Substitutions in a minibinder against a DUF192 domain protein

The target was a DUF192 domain-containing protein from Cytophagales.

Target sequence: MWITPLKPTNLKILSNHHQEQPIVELDIDGKMHRLLVADHPYAWQQGLMHYRELTQADGMLFIFPVKDYHSFWNQNTFMDLDIYWVADHTIVGTAFLPSIEKTGKVVSVASPEPVEWVIEVVRK

Starting binder: GFIFDYEDGPAPPSEDDAEIFPPELLEGPDPEERYVIRYLRRLVREKGVSPEKTQRLLRLYRRARQ

Backbone model:
Amino acid sequence: MWITPLKPTNLKILSNHHQEQPIVELDIDGKMHRLLVADHPYAWQQGLMHYRELTQADGMLFIFPVKDYHSFWNQNTFMDLDIYWVADHTIVGTAFLPSIEKTGKVVSVASPEPVEWVIEVVRK
Amino acid sequence: GFIFDYEDGPAPPSEDDAEIFPPELLEGPDPEERYVIRYLRRLVREKGVSPEKTQRLLRLYRRARQ
């Protein structure tokens, strides 16, 4: 499983209450993905909450300042998300977060080891 | 999205916060910000992240929340 070095592409993301987020391209399992970048606490907190579809990107790359065990949940999340846990540019695990409308309650998943990147990909 | 630590309800202020954050960064009334502060304090104490970096991250949180 391979991750190609990122080349950031700064597309303007028109959002109501969200700051501009850069978009980067990342090859995941041989398929190129466009990912919004979350590199600060508000973006980490918001994630893909409230979206019913995502048209500007395929998902979101979360960048944390250190490796740690990270937990992700489906609060206010209306799309199904494939989760990739990444340590040192290597996928070390995966998980799945269904839309909260499917689970009927908040559920969460945790990284299997300390990671500094987490990727949410909208499942089609 | 990412889970800050919610296990004990709203995070109470800590005397140690003043050692990491200047007073103007601690005056926000937002309860959610206390979870961010607790997380950032843990990064300084347990993971070796510089206080200056955590202050910048907290400023970014406050700016983006608006």
């Amino acid at each position: 499983m391979w991750i190609t070095p990122l080349k950031p592409t700064n597309l303007k993301i028109l959002s109501n209450h969200h700051q501009e987020q850069p978009i980067v391209e990342l090859d995941i399992d041989g398929k190129m993905h466009r990912l919004l970048v979350a590199d600060h606490p508000y973006a980490w907190q918001q994630g893909l909450m409230h979206y019913r579809e995502l048209t500007q990107a395929d998902g979101m790359l979360f960048i944390f300042p250190v490796k740690d065990y990270h937990s992700f949940w489906n609060q206010n999340t209306f799309m199904d998300l494939d989760i990739y846990w990444v340590a040192d540019h290597t996928i070390v695990g995966t998980a799945f977060l269904p839309s909260i409308e499917k689970t009927g309650k908040v559920v969460s998943v945790a990284s299997p080891e300390p990671v500094e990147w987490v990727i949410e990909v909208v499942r089609k | 999205g990412f889970i800050f630590d919610y296990e004990d309800g709203p995070a109470p202020p800590s005397e140690d916060d003043a050692e990491i954050f200047p007073p103007e960064l601690l005056e926000g009334p937002d309860p959610e910000e206390r979870y961010v502060i607790r997380y950032l304090r843990r990064l300084v104490r347990e993971k070796g992240v510089s206080p200056e970096k955590t202050q910048r991250l907290l400023r970014l949180y406050r700016r983006a929340r608006q």

All structures here were computed, and each change in binding is a model's prediction about the interface, not a measurement.

The first step was F2A, in the binder's N-terminal loop. Phe2 lay against the target's Trp44, Phe64, His70 and Phe72 and made a backbone hydrogen bond with Trp44. The substitution was predicted to be harmful, and the variant could not be placed reliably on the target. A methyl group probably left that aromatic pocket mostly empty. The starting design remained the parent, the best design so far and the basis for the next step.

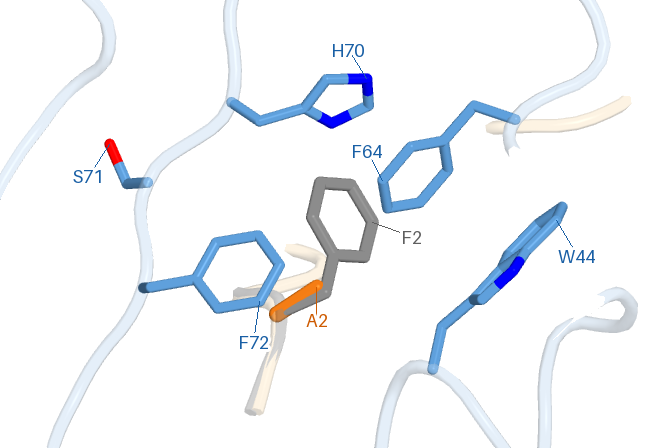
F2A, with the old side chain in gray, the new one in orange and the target's Trp44, Phe64, His70, Ser71 and Phe72 in blue. In every panel, a dashed line is a polar contact in that particular model; only those that persist from model to model count as bonds in the text.

Next came A64Q and R65K in the binder's third helix, where both original residues rested on the target's Tyr42. The pair made a poorer predicted binder. Both new residues still touched Tyr42, Gln64 also reached His40, and binder Tyr61 gained a hydrogen bond to target Gln45. These added contacts do not explain the decline.

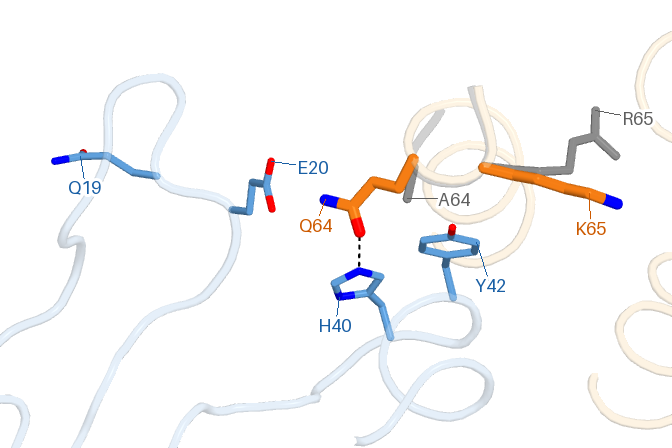
A64Q and R65K near target His40 and Tyr42.

A64V changed only the binder alanine facing target Tyr42. It was predicted to be very harmful, and no convincing complex emerged. Valine branches close to the backbone and suits helices less well than alanine, so it may have fitted this spot badly.

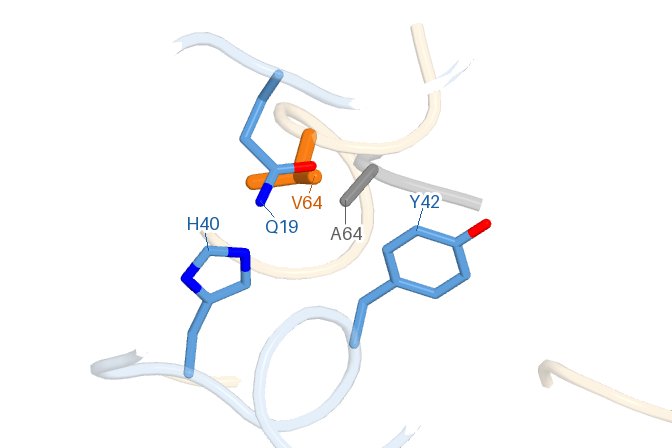
A64V laid onto the parent's pose, with target Gln19, His40 and Tyr42.

The following step paired F2Y, in the aromatic pocket, with L43Y, at a second-helix leucine that only grazed the target's Pro65 and Val66. The variant was a much poorer predicted binder, with an uncertain placement. The pocket may have had no room or partner for a hydroxyl, though the bulkier residue at 43 could equally have been responsible.

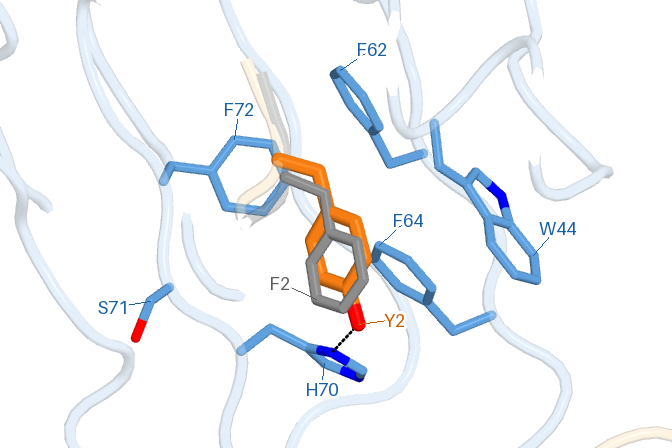
F2Y among target Trp44, Phe62, Phe64, His70 and Phe72.

P31E replaced a proline in the binder's second helix that had no lasting contact with the target. This gave a better predicted binder, which became the parent. Glu31 stayed off the interface too, but binder Val49 now met target Val66. The benefit was presumably indirect, perhaps through a change in how the helix sat.

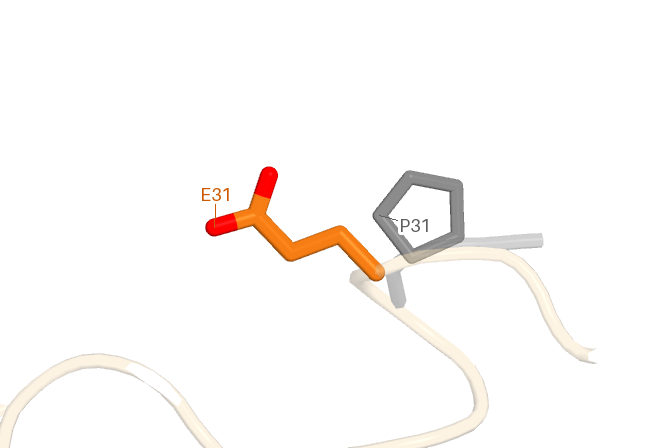
P31E, with no target residue near enough to show.

E32F and L60F then introduced two aromatic rings. Binder Glu32 had brushed the target's Gln45, and Leu60 had leaned on His40. Together they were predicted to be very harmful, although Phe32 lay against Gln45 and Phe60 against His40. Either ring may have been too bulky for its polar neighbor.

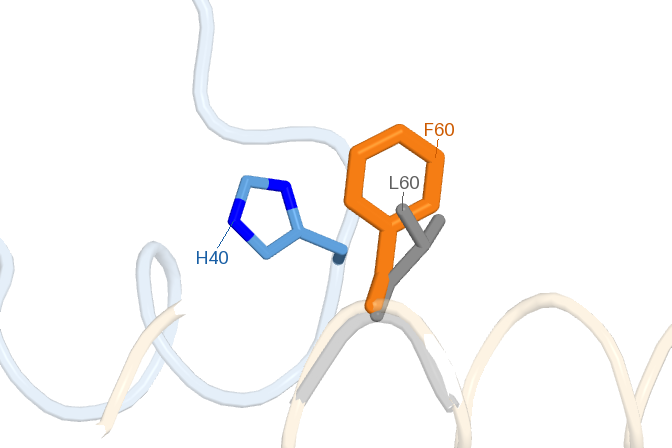
L60F beside target His40.

Y61R removed the third-helix ring that covered the target's Pro41 and Tyr42. The result was a far poorer predicted binder. Arg61 reached the same residues, and binder Ala64 picked up target His40. A flexible, charged chain was probably a weak replacement for a flat aromatic face against proline and tyrosine rings.

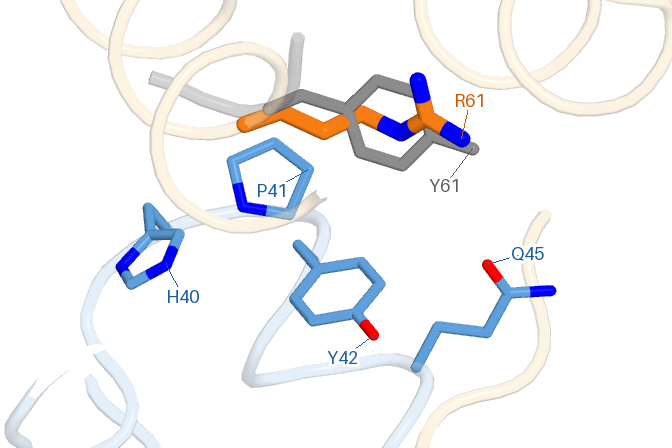
Y61R with target His40, Pro41, Tyr42 and Gln45.

One helical turn along, R65W replaced the binder arginine lying on target Tyr42. It was predicted to be strongly harmful, and the model found no dependable binding position. The rigid indole may have been unable to settle where a slender side chain could.

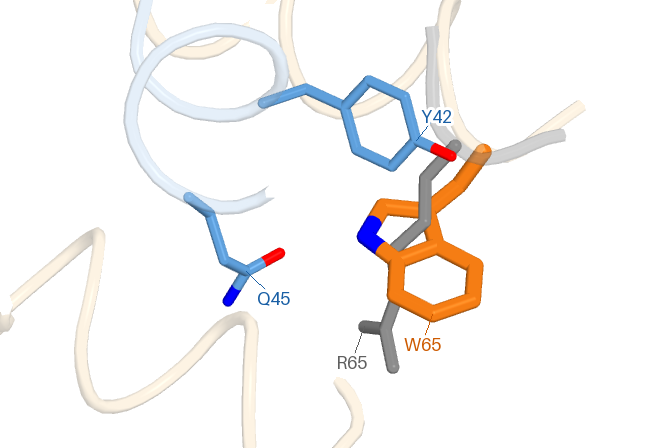
R65W near target Tyr42 and Gln45.

The next step combined G9P in the binder's N-terminal loop with T54A in its third helix, neither position being in steady touch with the target. The pair was predicted to be helpful and was carried forward. The new residues stayed off the interface, and binder Phe4 lost a contact with target Trp44, so contacts do not account for the gain. Proline may have stiffened the loop, or alanine may have steadied the helix.

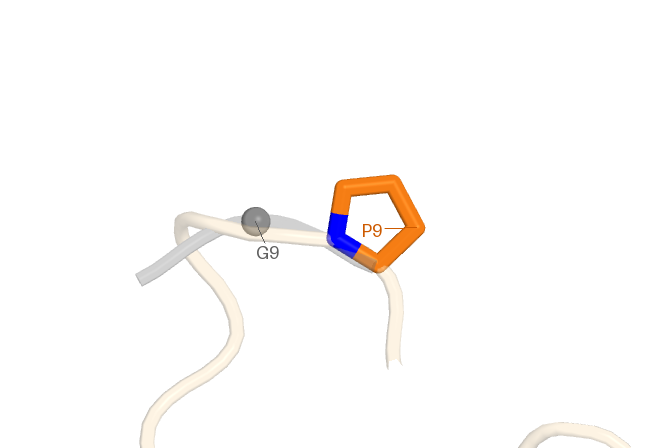
G9P, with no target residue within drawing range.

F4R was tried with Y39F. Binder Phe4 sat on the target's Pro41 and Gln45, while Tyr39, in the second helix, skimmed Trp44, Phe64 and His70. This variant was a much poorer predicted binder. Phe39 settled on Trp44 and binder Tyr61 gained a hydrogen bond to Gln45, but Arg4 held no stable contact. Binder Phe2 also lost its backbone bond to Trp44 and its contact with His70. Removing the ring at 4 plausibly loosened the N-terminus, although Y39F may have contributed.

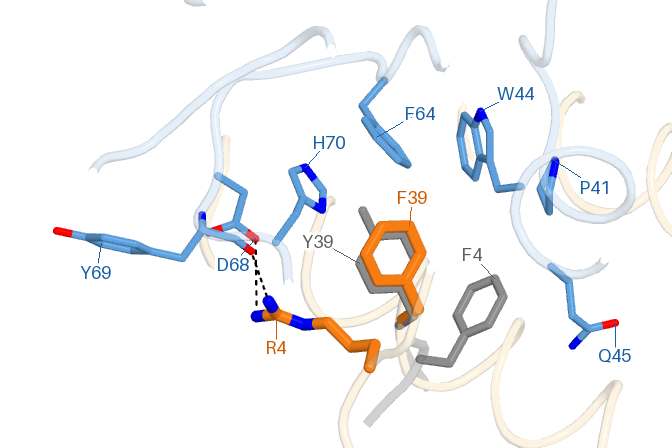
F4R and Y39F with target Pro41, Trp44, Gln45, Phe64 and His70.

L57K put a charge in the binder's third helix, where leucine touched the target's Pro41 and Pro65. The substitution was predicted to be very harmful and left the binding position unresolved. Those nonpolar rings probably needed a hydrophobic partner and offered nothing to offset burying an amine.

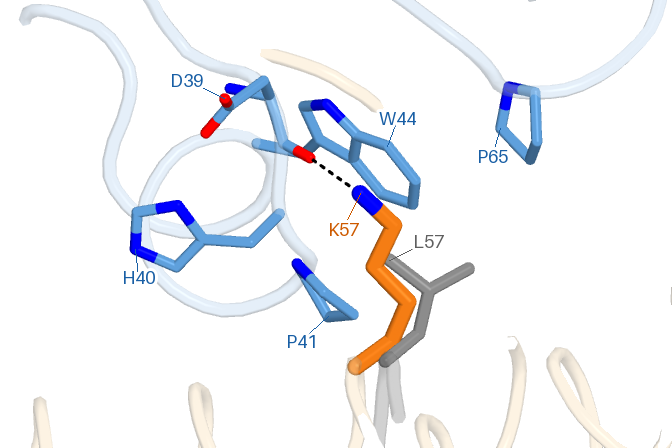
L57K among target Asp39, His40, Pro41, Trp44 and Pro65.

F4Y and Y61F moved a hydroxyl between two binder rings, Phe4 on target Pro41 and Gln45, and Tyr61 on Pro41 and Tyr42. The exchange was predicted to be harmless but no improvement, so the parent stayed. Both rings kept their partners, and Tyr4 added a hydrogen bond to the Pro41 backbone. The rings seemed to matter more than the hydroxyls, unless opposing effects cancelled.

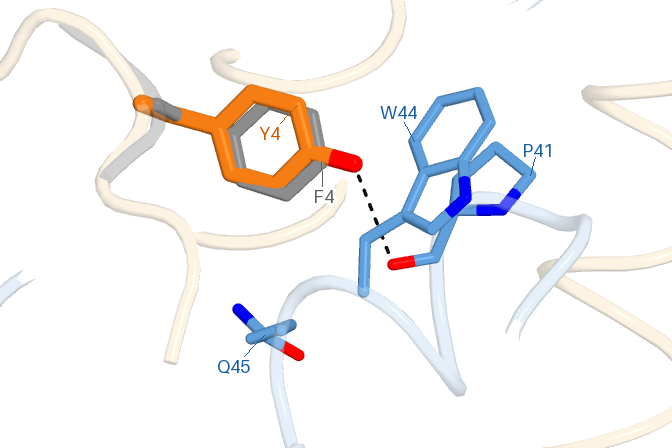
F4Y with target Pro41, Trp44 and Gln45.

F4M and L57T followed, altering both binder residues that touched target Pro41 alongside Gln45 and Pro65, respectively. The variant was a far poorer predicted binder and could not be docked with confidence. Losing the ring at 4 or the hydrophobic bulk at 57 would each fit the earlier steps, and this one could not separate them.

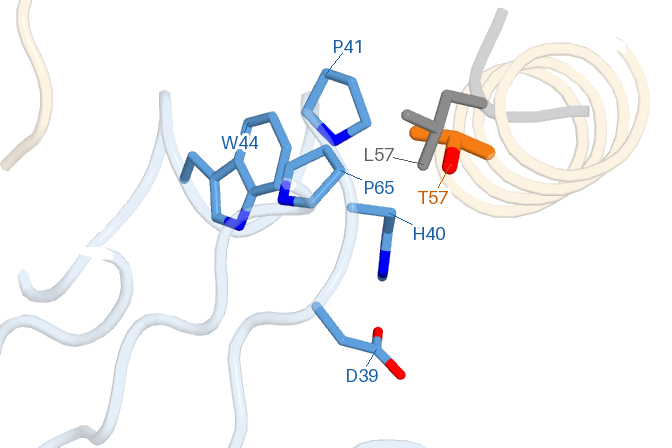
L57T near target His40, Pro41, Trp44 and Pro65.

G1N and Y6F both lay in the binder's N-terminal loop. Gly1 made backbone hydrogen bonds to the target's Trp73 and Glu120, and Tyr6 rested on Trp73. The pair was predicted to be harmful. Asn1 formed hydrogen bonds with target Trp44, Gln45, Leu48, Trp73 and Thr77, but only pressed against Glu120, while Phe6 drew back from Trp73. The new bonds may not have repaid those losses or the cost of shedding water.

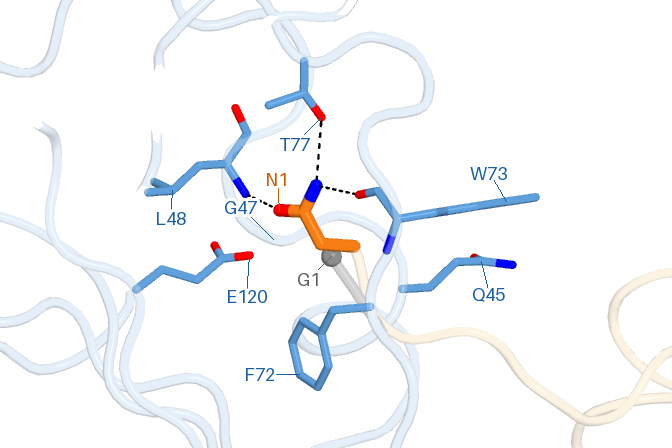
G1N with target Gln45, Leu48, Phe72, Trp73, Thr77 and Glu120.

Y39W enlarged the binder ring that lightly touched target Trp44, Phe64 and His70. It yielded a poorer predicted binder, even though Trp39 made firmer contact with Trp44. The contacts gave no clear reason for this.

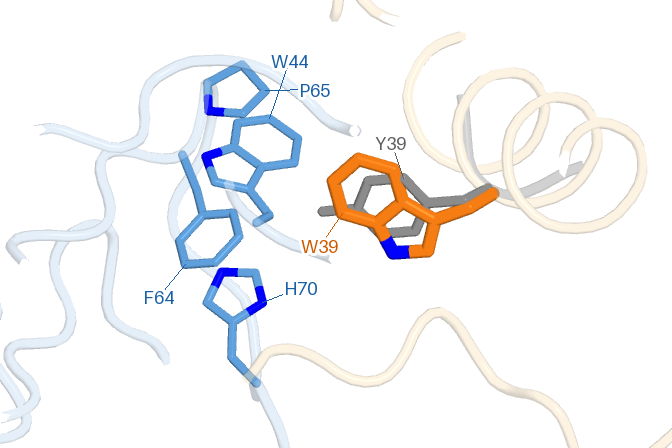
Y39W near target Trp44, Phe64, Pro65 and His70.

K53E reversed the charge of a third-helix lysine lying against the target's Pro65. The change was predicted to be harmless, and with nothing gained it was not kept. Glu53 only grazed Pro65, which suggested that neither the positive charge nor close contact here counted for much.

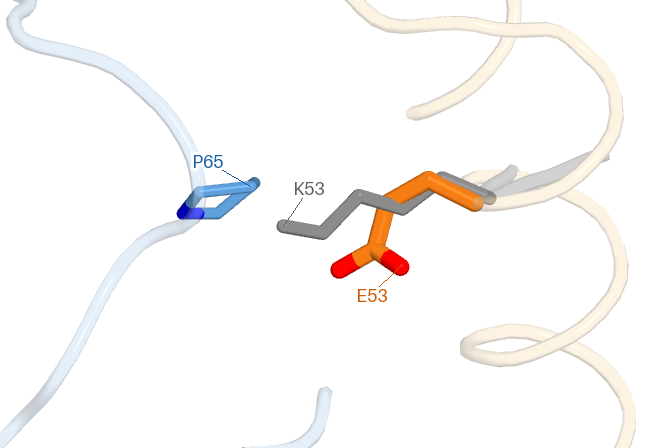
K53E beside target Pro65.

I3R was then combined with L60A. Binder Ile3 made a backbone hydrogen bond with the target's Ser71 and lay across Ser71, Phe72 and Trp73, while Leu60 touched His40. This was a better predicted binder and became the parent. Arg3 gave up Phe72, kept the other contacts and added a hydrogen bond to target Ser108. Ala60 still met His40, binder Leu57 reached target Trp44, and binder Tyr6 bonded to target Gln45. Arginine's long stem and polar tip may have suited that strand surface, or the smaller residue at 60 may have let the helix sit closer.

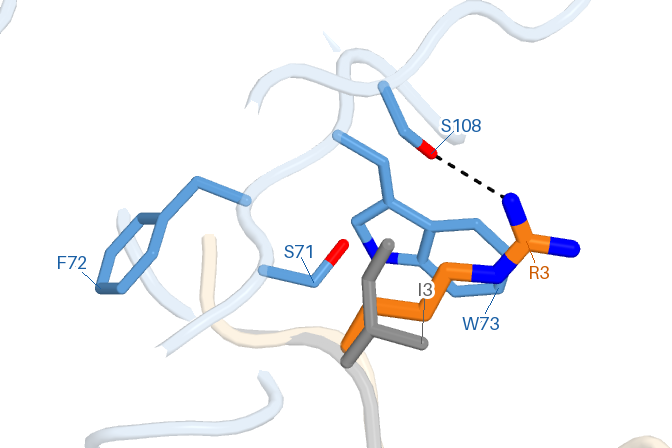
I3R along target Ser71, Phe72, Trp73 and Ser108.

K53Y and A60S changed the binder residues on target Pro65 and His40, respectively. They were predicted to be harmful together. Tyr53 kept Pro65, but Ser60 only brushed His40 and Pro41. Binder Tyr61 gained a hydrogen bond to target Gln45, while binder Leu43 lost Pro65 and Val49 lost both Pro65 and Val66. The new ring may have displaced these neighbors, or serine may have weakened the helix's contact with His40.

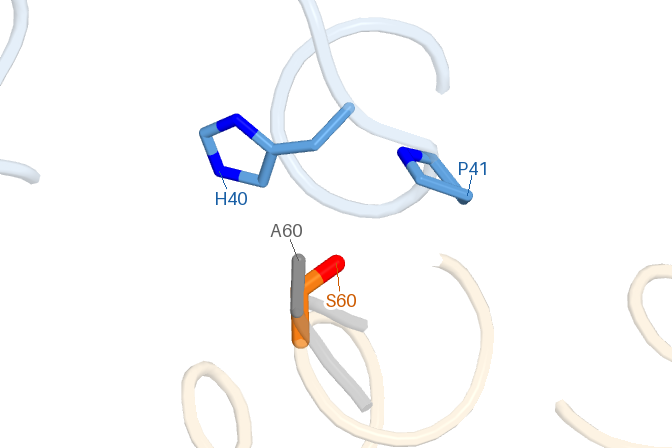
A60S near target His40 and Pro41.

E33A removed a second-helix charge that had no persistent contact with the target. It was predicted to be helpful and was kept. Ala33 also stayed clear of the target, while binder Leu43 gained a contact with target Val66. The effect was probably indirect, perhaps from a steadier helix with less repulsion among neighboring acidic residues.

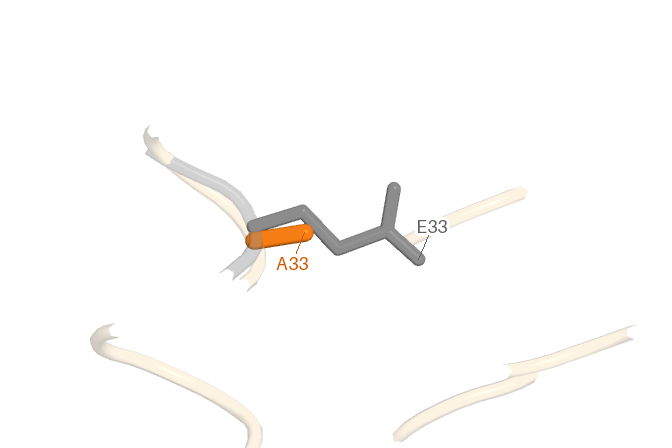
E33A, with no target residue close enough to appear.

The best design overall carried I3R, G9P, P31E, E33A, T54A and L60A. It was a far better predicted binder than the starting design, with a confidently modelled interface.

Final binder: GFRFDYEDPPAPPSEDDAEIFPPELLEGPDEEARYVIRYLRRLVREKGVSPEKAQRLLRAYRRARQ

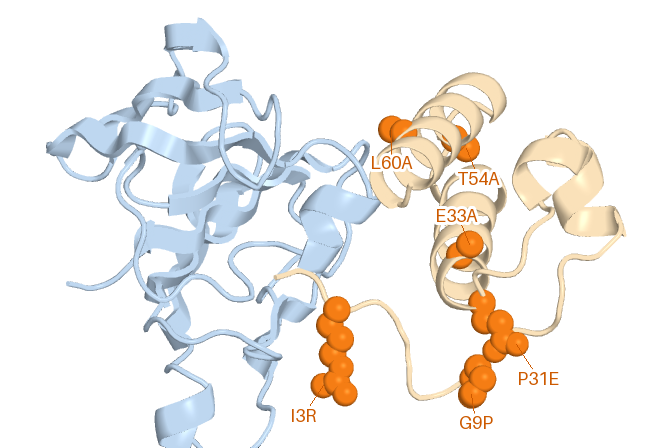
The final complex, with the target in pale blue, the binder in pale orange and the side chains that differ from the start as orange spheres.

For this target, the predictions favored a binder whose N-terminus made backbone hydrogen bonds to Trp44, Ser71, Trp73 and Glu120, with phenylalanine at binder position 2 filling the pocket of Trp44, Phe64, His70 and Phe72. The best design also had glycine at 1, arginine at 3 reaching target Ser108, an aromatic ring at 4 by Gln45, and tyrosine at 6 on Trp73.

On the binder's third helix, the predictions favored leucine at 57 against the target's Pro41 and Pro65, an aromatic ring at 61 over Pro41 and Tyr42, and alanine at 64 with arginine at 65 beside Tyr42. Alanine at 60 suited His40, though it was never tested alone. In the final model, binder Leu43 and Val49 covered target Pro65 and Val66, and binder Arg42 and Lys47 formed salt bridges with target Asp68, although only position 43 among these was varied.

The predictions argued against shrinking Phe2, putting charges at 57 or 61, and adding bulk at 39, 64 or 65. Extra contacts often came without any predicted benefit, whereas several of the retained substitutions lay away from the interface, where they may have helped the binder hold its shape.